Interviewer: The target is thymidine kinase from Bacillota: MGISKQALVVEEDTDLFESVRAQMPDCVLVDEVQFLRAYHVQQLARVADDLDIPVIMYGLLKDYRNRLFEGSEAAILWADRIEEIKTICAHPGCDRKATMILKVKDGRPVYEGEQIEVGGNDLYKSVCRKHYFHPDVEGLMRATGP

The starting minibinder is: MASLDGFKDFAALITVVSEEELAAAAEEAEEEGSRTAERLLSAWQLLREERKKRRGRRNLILRVF

Co-folded model of the target and the binder:
Amino acid sequence: MGISKQALVVEEDTDLFESVRAQMPDCVLVDEVQFLRAYHVQQLARVADDLDIPVIMYGLLKDYRNRLFEGSEAAILWADRIEEIKTICAHPGCDRKATMILKVKDGRPVYEGEQIEVGGNDLYKSVCRKHYFHPDVEGLMRATGP
Amino acid sequence: MASLDGFKDFAALITVVSEEELAAAAEEAEEEGSRTAERLLSAWQLLREERKKRRGRRNLILRVF
């Protein structure tokens, strides 16, 4: 349950500045900011600066290989304020801070490959570094599901 | 083609809202306790905090997981 308005998918040729200017909302929310291109983030900076409309961006800093996303890097560079949303490791019984993304494919942890991979039954879980390097996949999947 | 079934999973989403819509969504979200609710509640709180500031307003905010 959330906002009744439908979220719009951002495409490579989407002009975010014009999209927001046409509606002049009170606030702009961006989810999965990591998937933006750097020029999209610059467009959002123009929304904040030229339209004086607050923009709040949410997303992941890095991928399952522990590498930055383009959108996340740009968001860090352009943001006026950066806040961390702390989450707890997904592994059952663990109370450590989640700081890594574990990718599971065919029941096995995966640490290499493309940053963005098409299709399949790949699953991603937020975990601490301990359970990133020493995962108990069966325990993790039982507690959190696919 | 990169992905037909997973395209939404690998794309950013933009939502534009009024202050009233955000406040209403935040109130409803308190009852649910979901991760979506936490985003809405925190966005509402941040908007209120930044609008109270007369100096040093910060309109582009990043929250990372």
């Amino acid at each position: 349950m959330g906002i009744s308005k439908q979220a719009l998918v951002v495409e490579e040729d989407t002009d975010l500045f014009e999209s927001v200017r046409a509606q002049m909302p009170d606030c702009v929310l961006v989810d999965e900011v990591q998937f933006l291109r750097a020029y999209h983030v610059q467009q959002l900076a123009r929304v904040a600066d030229d339209l004086d409309i607050p923009v709040i961006m949410y997303g992941l800093l890095k991928d399952y290989r522990n590498r930055l996303f383009e959108g996340s890097e740009a968001a860090i560079l352009w943001a006026d304020r950066i806040e961390e949303i702390k989450t707890i490791c997904a592994h059952p019984g663990c109370d450590r801070k989640a700081t890594m993304i574990l990718k599971v494919k065919d029941g096995r942890p995966v640490y290499e490959g493309e940053q963005i991979e098409v299709g399949g039954n790949d699953l991603y879980k937020s975990v601490c570094r301990k359970h990133y390097f020493h995962p108990d996949v069966e325990g993790l999947m039982r507690a959190t599901g696919p | 083609m990169a992905s037909l079934d997973g395209f939404k999973d690998f794309a950013a989403l933009i939502t534009v809202v009024s202050e009233e819509e955000l406040a209403a969504a935040a109130e409803e979200a308190e009852e649910e306790g979901s991760r979506t609710a936490e985003r809405l509640l925190s966005a509402w709180q941040l908007l209120r905090e930044e609008r109270k500031k007369r100096r040093g307003r910060r309109n582009l905010i990043l929250r990372v997981f």

Where do they meet?

Designer: The binder's first strand pairs with the target's backbone around Leu8 and Leu29, and its second runs between target stretches Val55 to Gly59 and Arg81 to Ile85. Two binder helices lie against target Ile3, Asp26 and Tyr58. All structures and outcomes here are computed, not measured.

Interviewer: Call the best design so far the parent. In the first trial, tell me if E19K with L60S compromises binding.

Designer: Yes, predicted binding is compromised. Binder Leu60 fills a hydrophobic pocket that includes target Leu44, Val55, Met57 and Trp78. Serine adds hydrogen bonds to target Asp80 but leaves that pocket empty. This is the likelier cause, since binder Lys19 keeps the glutamate's contacts with target Asp26.

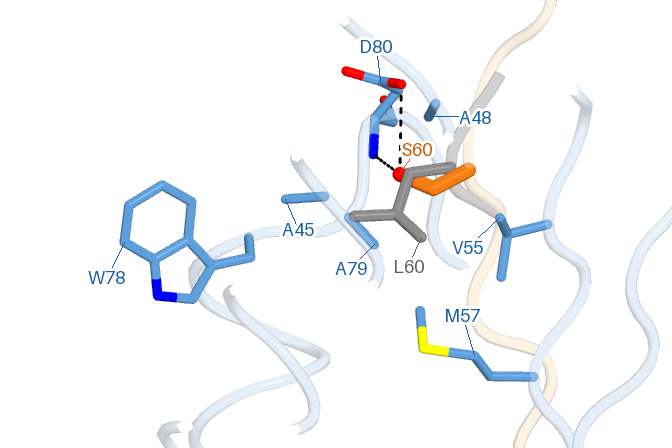
L60S, old side chain gray and new orange, with target Val55, Met57, Trp78 and Asp80 in blue. The close-ups each come from a single predicted structure, whose polar contacts are dashed; the text follows the consensus of the predictions, so the two can differ.

Interviewer: Is the binder improved by L62F?

Designer: It appears not; predicted binding hardly changes. On the second strand, binder Leu62 touches target Met57, Ala75, Ile76 and Ile82. Phenylalanine also reaches target Val33 and Gly59, but leucine may already bury enough surface. The parent stays.

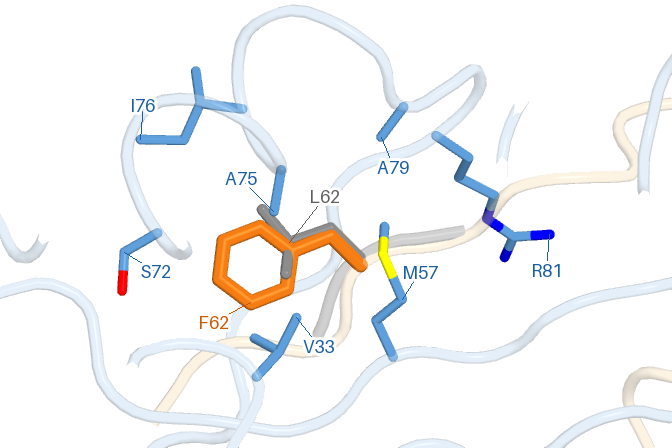
L62F among target Val33, Met57, Ala75 and Ile76.

Interviewer: Imagine the parent with only L62Y. How would its affinity compare?

Designer: Predicted affinity is comparable. Tyrosine keeps the leucine's contacts, adds target Val33 and hydrogen bonds to the backbone of the target's Leu60. That bond may only repay the cost of taking a hydroxyl out of water.

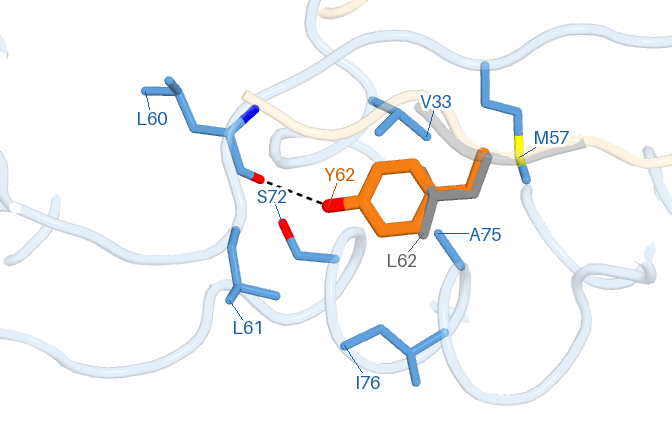
L62Y with target Val33, Met57, Leu60 and Ile76.

Interviewer: Does S3N with T15A sacrifice binding strength?

Designer: No, modelled strength is preserved. Binder position 3, in a loop, has no lasting contact either way. Position 15 pairs with target Leu29 through its backbone, which alanine does as well as threonine.

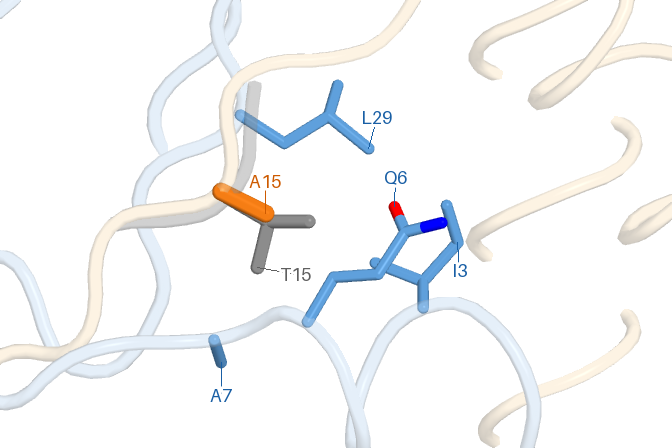
T15A near target Ile3, Gln6 and Leu29.

Interviewer: What outcome is expected from T15A with L62F?

Designer: Likely comparable to the parent. Binder Ala15 retains the strand pairing, while Phe62 gains target Val33 and Gly59 and loses target Ile82. Neither mutation is kept.

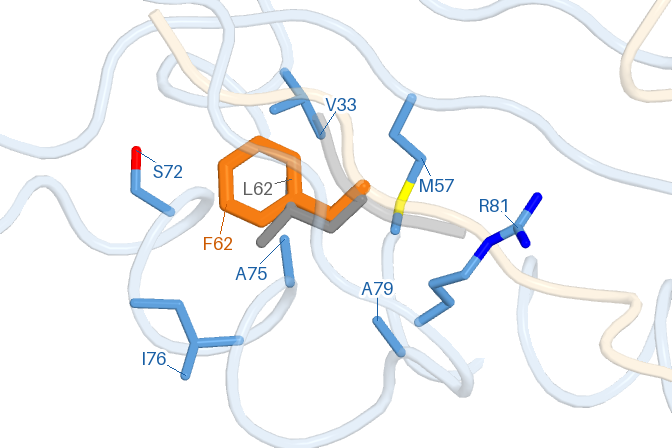
L62F beside target Val33, Met57 and Ala75.

Interviewer: Would you expect V16M with E49K to loosen the binder's hold?

Designer: No, the predicted hold is about the same. On the first strand, methionine extends beyond the valine's contact with target Pro25 to Ser19, Val20 and Gln23. On the second helix, lysine puts a positive charge near target Arg81, which glutamate only grazed. The effects could be small or could cancel.

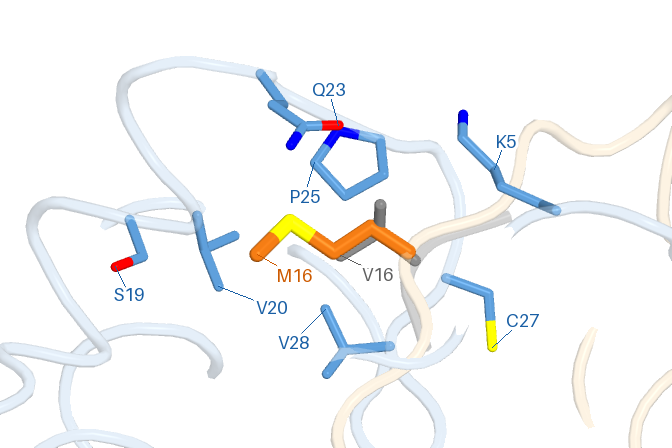
V16M with target Ser19, Val20, Gln23 and Pro25.

Interviewer: Tell me if R39M compromises binding.

Designer: It doesn't; it strengthens predicted binding. Binder Arg39, on the second helix, forms a salt bridge with target Asp31 and rests against Tyr58. Methionine gives up the bridge, lies against both residues and keeps the backbone hydrogen bond to Tyr58. Perhaps partly burying the arginine's charge costs more than the bridge returns. This becomes the parent.

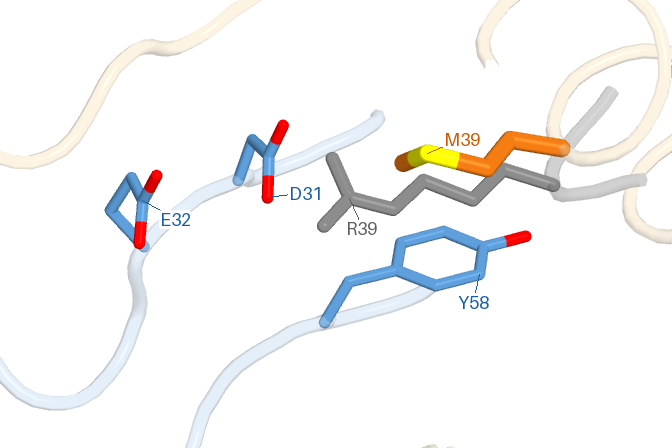
R39M beside target Asp31, Glu32 and Tyr58.

Interviewer: Is this new parent improved by T36S?

Designer: Apparently not; computed binding stays level. Binder Thr36, on the second helix, only brushes target Ile3, so little seems lost when serine drops that contact.

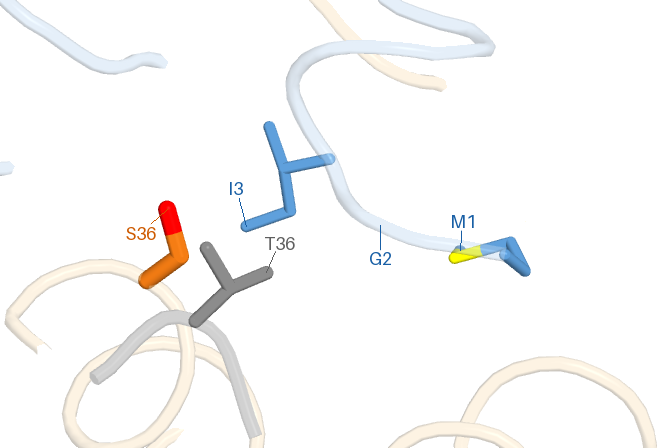
T36S near target Met1, Gly2 and Ile3.

Interviewer: Imagine the parent with F10S and L47P. How would its affinity compare?

Designer: Lower, by prediction. Binder Phe10, in a loop, touches target Phe35, Ile116 and Val118, and serine retains only Phe35. Proline at binder position 47 loses the leucine's contact with target Pro54 and, lacking an amide hydrogen, may disturb the second helix. Either mutation could be responsible.

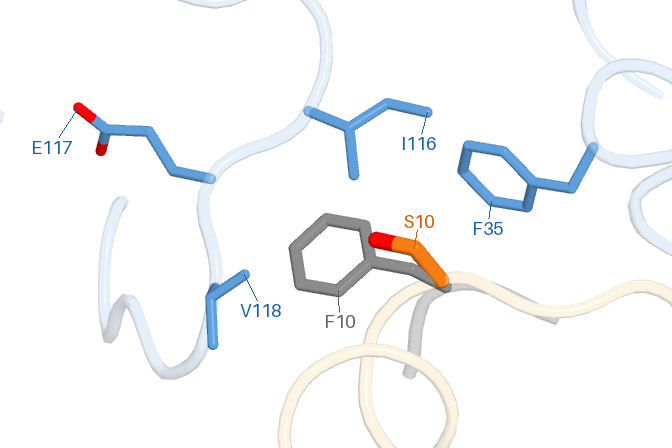
F10S with target Phe35, Ile116 and Val118.

Interviewer: Does A12S with I14M sacrifice strength?

Designer: No, predicted strength is preserved. Binder Ser12 keeps the alanine's contacts and adds hydrogen bonds to the backbone of target Glu32 and Leu36. Binder Met14 trades side-chain contact with target Leu8 and Val10 for Leu16, Val20 and Val30, apparently an even exchange of hydrophobic neighbours.

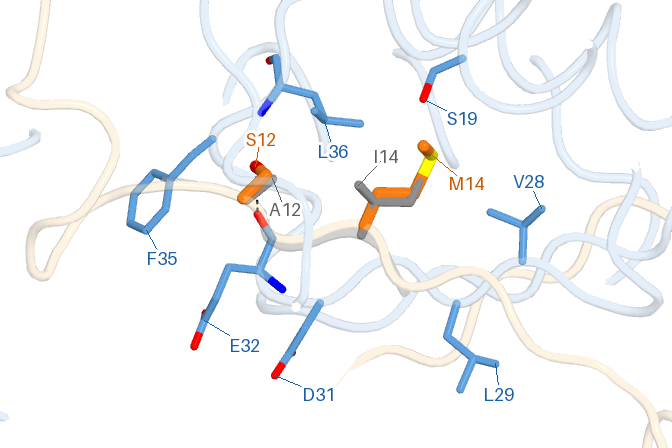
I14M and A12S with target Val28, Glu32 and Leu36.

Interviewer: Give me the expected outcome of K8Y with S18Y.

Designer: Likely impaired relative to the parent. Binder position 8 touches target Val9 either way. Binder Ser18 scarcely reaches target Asp26, whereas tyrosine meets target Pro25 and hydrogen bonds to the backbone of Gln23. Those contacts don't explain the decline, though losses elsewhere might, including binder Glu50's salt bridge with target Arg81.

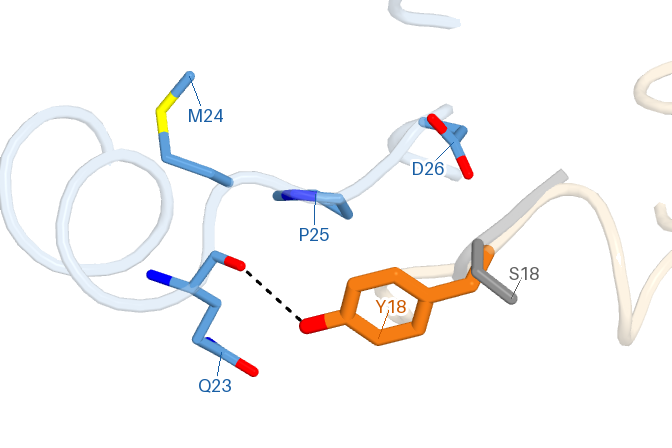
S18Y beside target Gln23, Pro25 and Asp26.

Interviewer: Would L4M with E19N loosen the hold?

Designer: No, the modelled hold is essentially unchanged. Binder Met4 reaches target Tyr124, where leucine had no regular partner. Binder Asn19 keeps the contacts with target Asp26 while removing a negative charge beside it, which suggests that repulsion matters little.

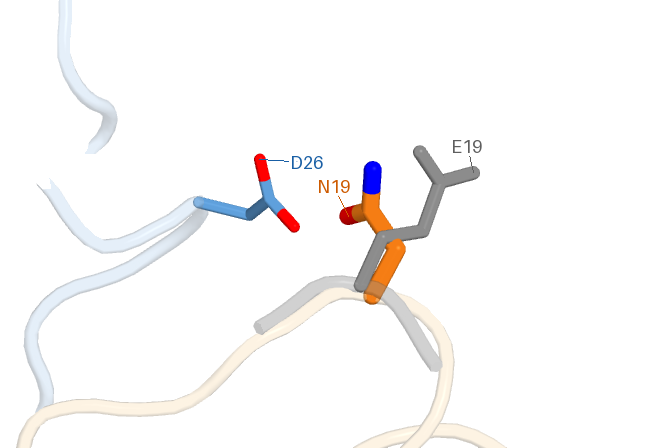
E19N next to target Asp26.

Interviewer: Tell me if L46V compromises binding.

Designer: No, predicted binding is intact. From the second helix, both leucine and valine reach target Ile56, so the shorter side chain seems sufficient.

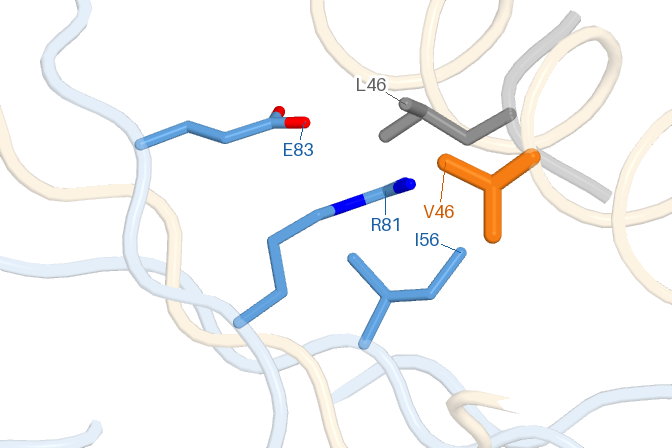
L46V with target Ile56, Arg81 and Glu83.

Interviewer: Is the binder improved by A29G?

Designer: It appears not; the prediction barely moves. Neither residue at this first-helix position makes a lasting target contact, and glycine's tendency to weaken helices has no evident cost.

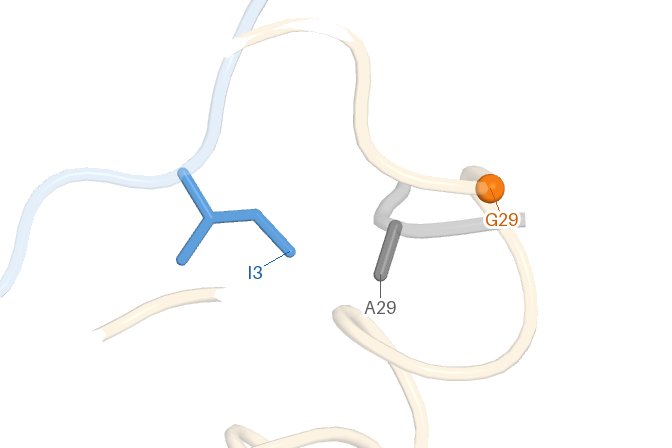
A29G with target Ile3.

Interviewer: Picture the parent with E49D and R58K. How does affinity compare?

Designer: It is predicted to be roughly unchanged. Binder Asp49 loses only the glutamate's faint contact with target Arg81. In the loop before the second strand, binder Lys58 lies against target Asp80 and Arg81 much as arginine does.

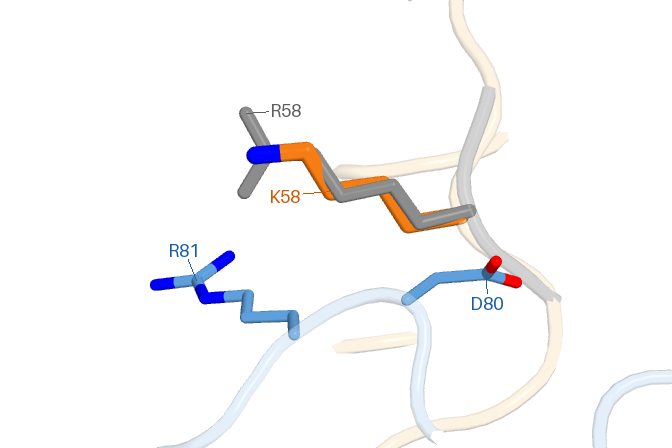
R58K beside target Asp80 and Arg81.

Interviewer: Does L22N with L60I sacrifice strength?

Designer: Yes, predicted strength falls sharply. On the first helix, binder Asn22 loses the leucine's contact with target Cys27. Binder Ile60 touches target Ala45, Ala48 and Ala79 but no longer Leu44, Val55, Met57 or Trp78. Isoleucine branches nearer the backbone and probably cannot fill the pocket as leucine does. Yet the trial with serine there suffers less, so L22N may well share the blame.

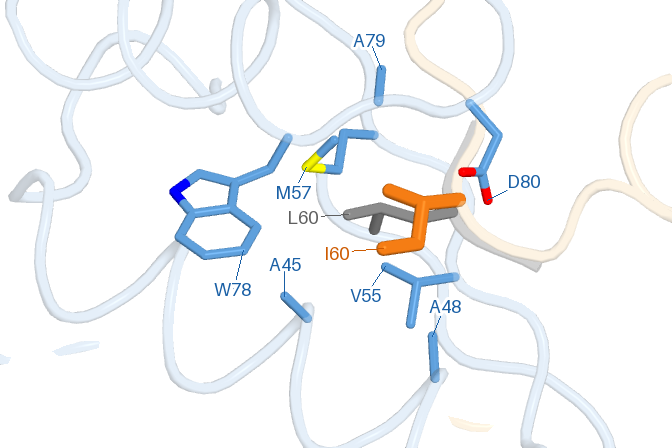
L60I among target Ala45, Ala48, Val55, Met57 and Trp78.

Interviewer: What is expected from V16L with L62F?

Designer: Binding likely comparable to the parent's. Binder Leu16 adds target Val20, Gln23 and Val28 to its Pro25 contact, and binder Phe62 adds target Val33 and Ser72. Again, extra bulk at these positions brings no clear gain. The parent still carries only R39M.

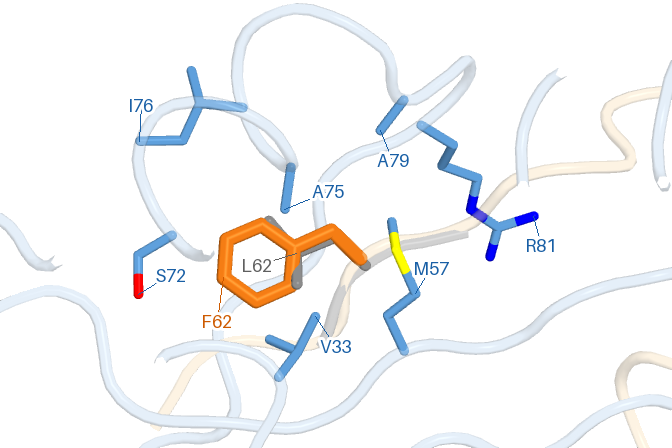
L62F with target Val33, Met57, Ser72 and Ile76.

Interviewer: Would you expect L47F with R63E to loosen the hold?

Designer: No, the predicted hold tightens, and both mutations are kept. Binder Leu47 touches target Pro54, while the broader phenylalanine also covers Asp26 and Cys27. Binder Glu63 retains the strand's backbone bonds, but loses contact with target Ile56 and replaces a salt bridge to target Glu83 with a like-charge pairing. Elsewhere, binder Arg35 gains a bridge to target Glu32. The ring looks the likelier benefit, but neither mutation is tested alone.

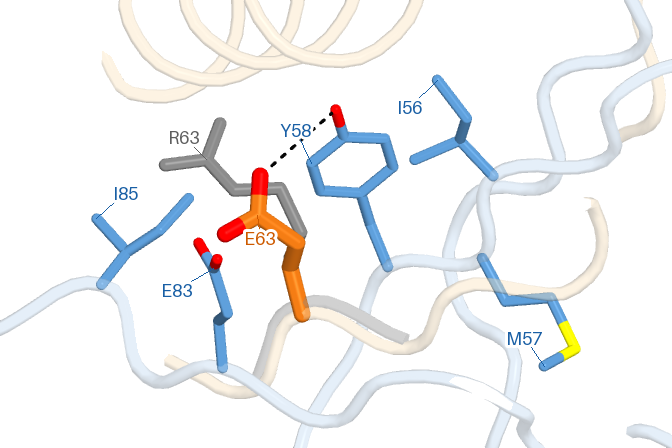
R63E with target Ile56, Tyr58, Glu83 and Ile85.

Interviewer: Which design is best overall?

Designer: The one carrying R39M, L47F and R63E: MASLDGFKDFAALITVVSEEELAAAAEEAEEEGSRTAEMLLSAWQLFREERKKRRGRRNLILEVF

It is predicted to bind far better than the starting design, and its interface is modelled with confidence.

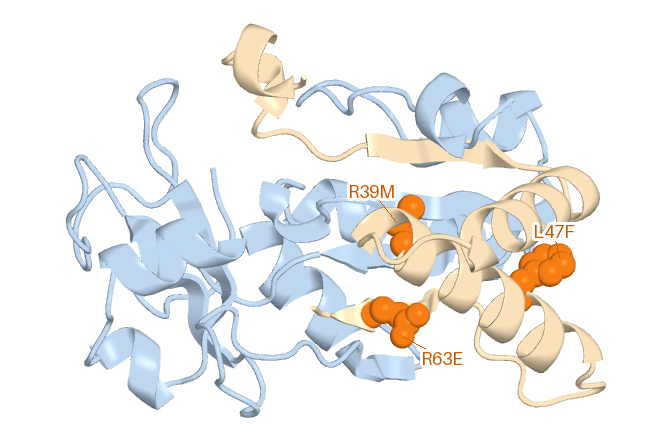
The final complex, target pale blue and binder pale orange, with the side chains from R39M, L47F and R63E as orange spheres.

Interviewer: So what does this target want from a binder?

Designer: The predictions favor two strands paired with the target's backbone, around binder positions 12 to 17 and 59 to 65, supported by hydrophobic side chains. They favor leucine at 60, in the pocket by target Met57 and Trp78, whereas binder position 62 accepts leucine, phenylalanine or tyrosine. On the second helix, they prefer methionine to arginine at 39, against target Tyr58, and favor phenylalanine at binder position 47 together with glutamate at 63 on the strand. Both gains give up a salt bridge, so such bridges need not be preserved at all costs.

The cautions come from paired mutations, so individual blame is uncertain. The predictions favor keeping binder Phe10 and Leu22, and avoiding serine or isoleucine at 60, proline at 47, and tyrosines at 8 and 18 together.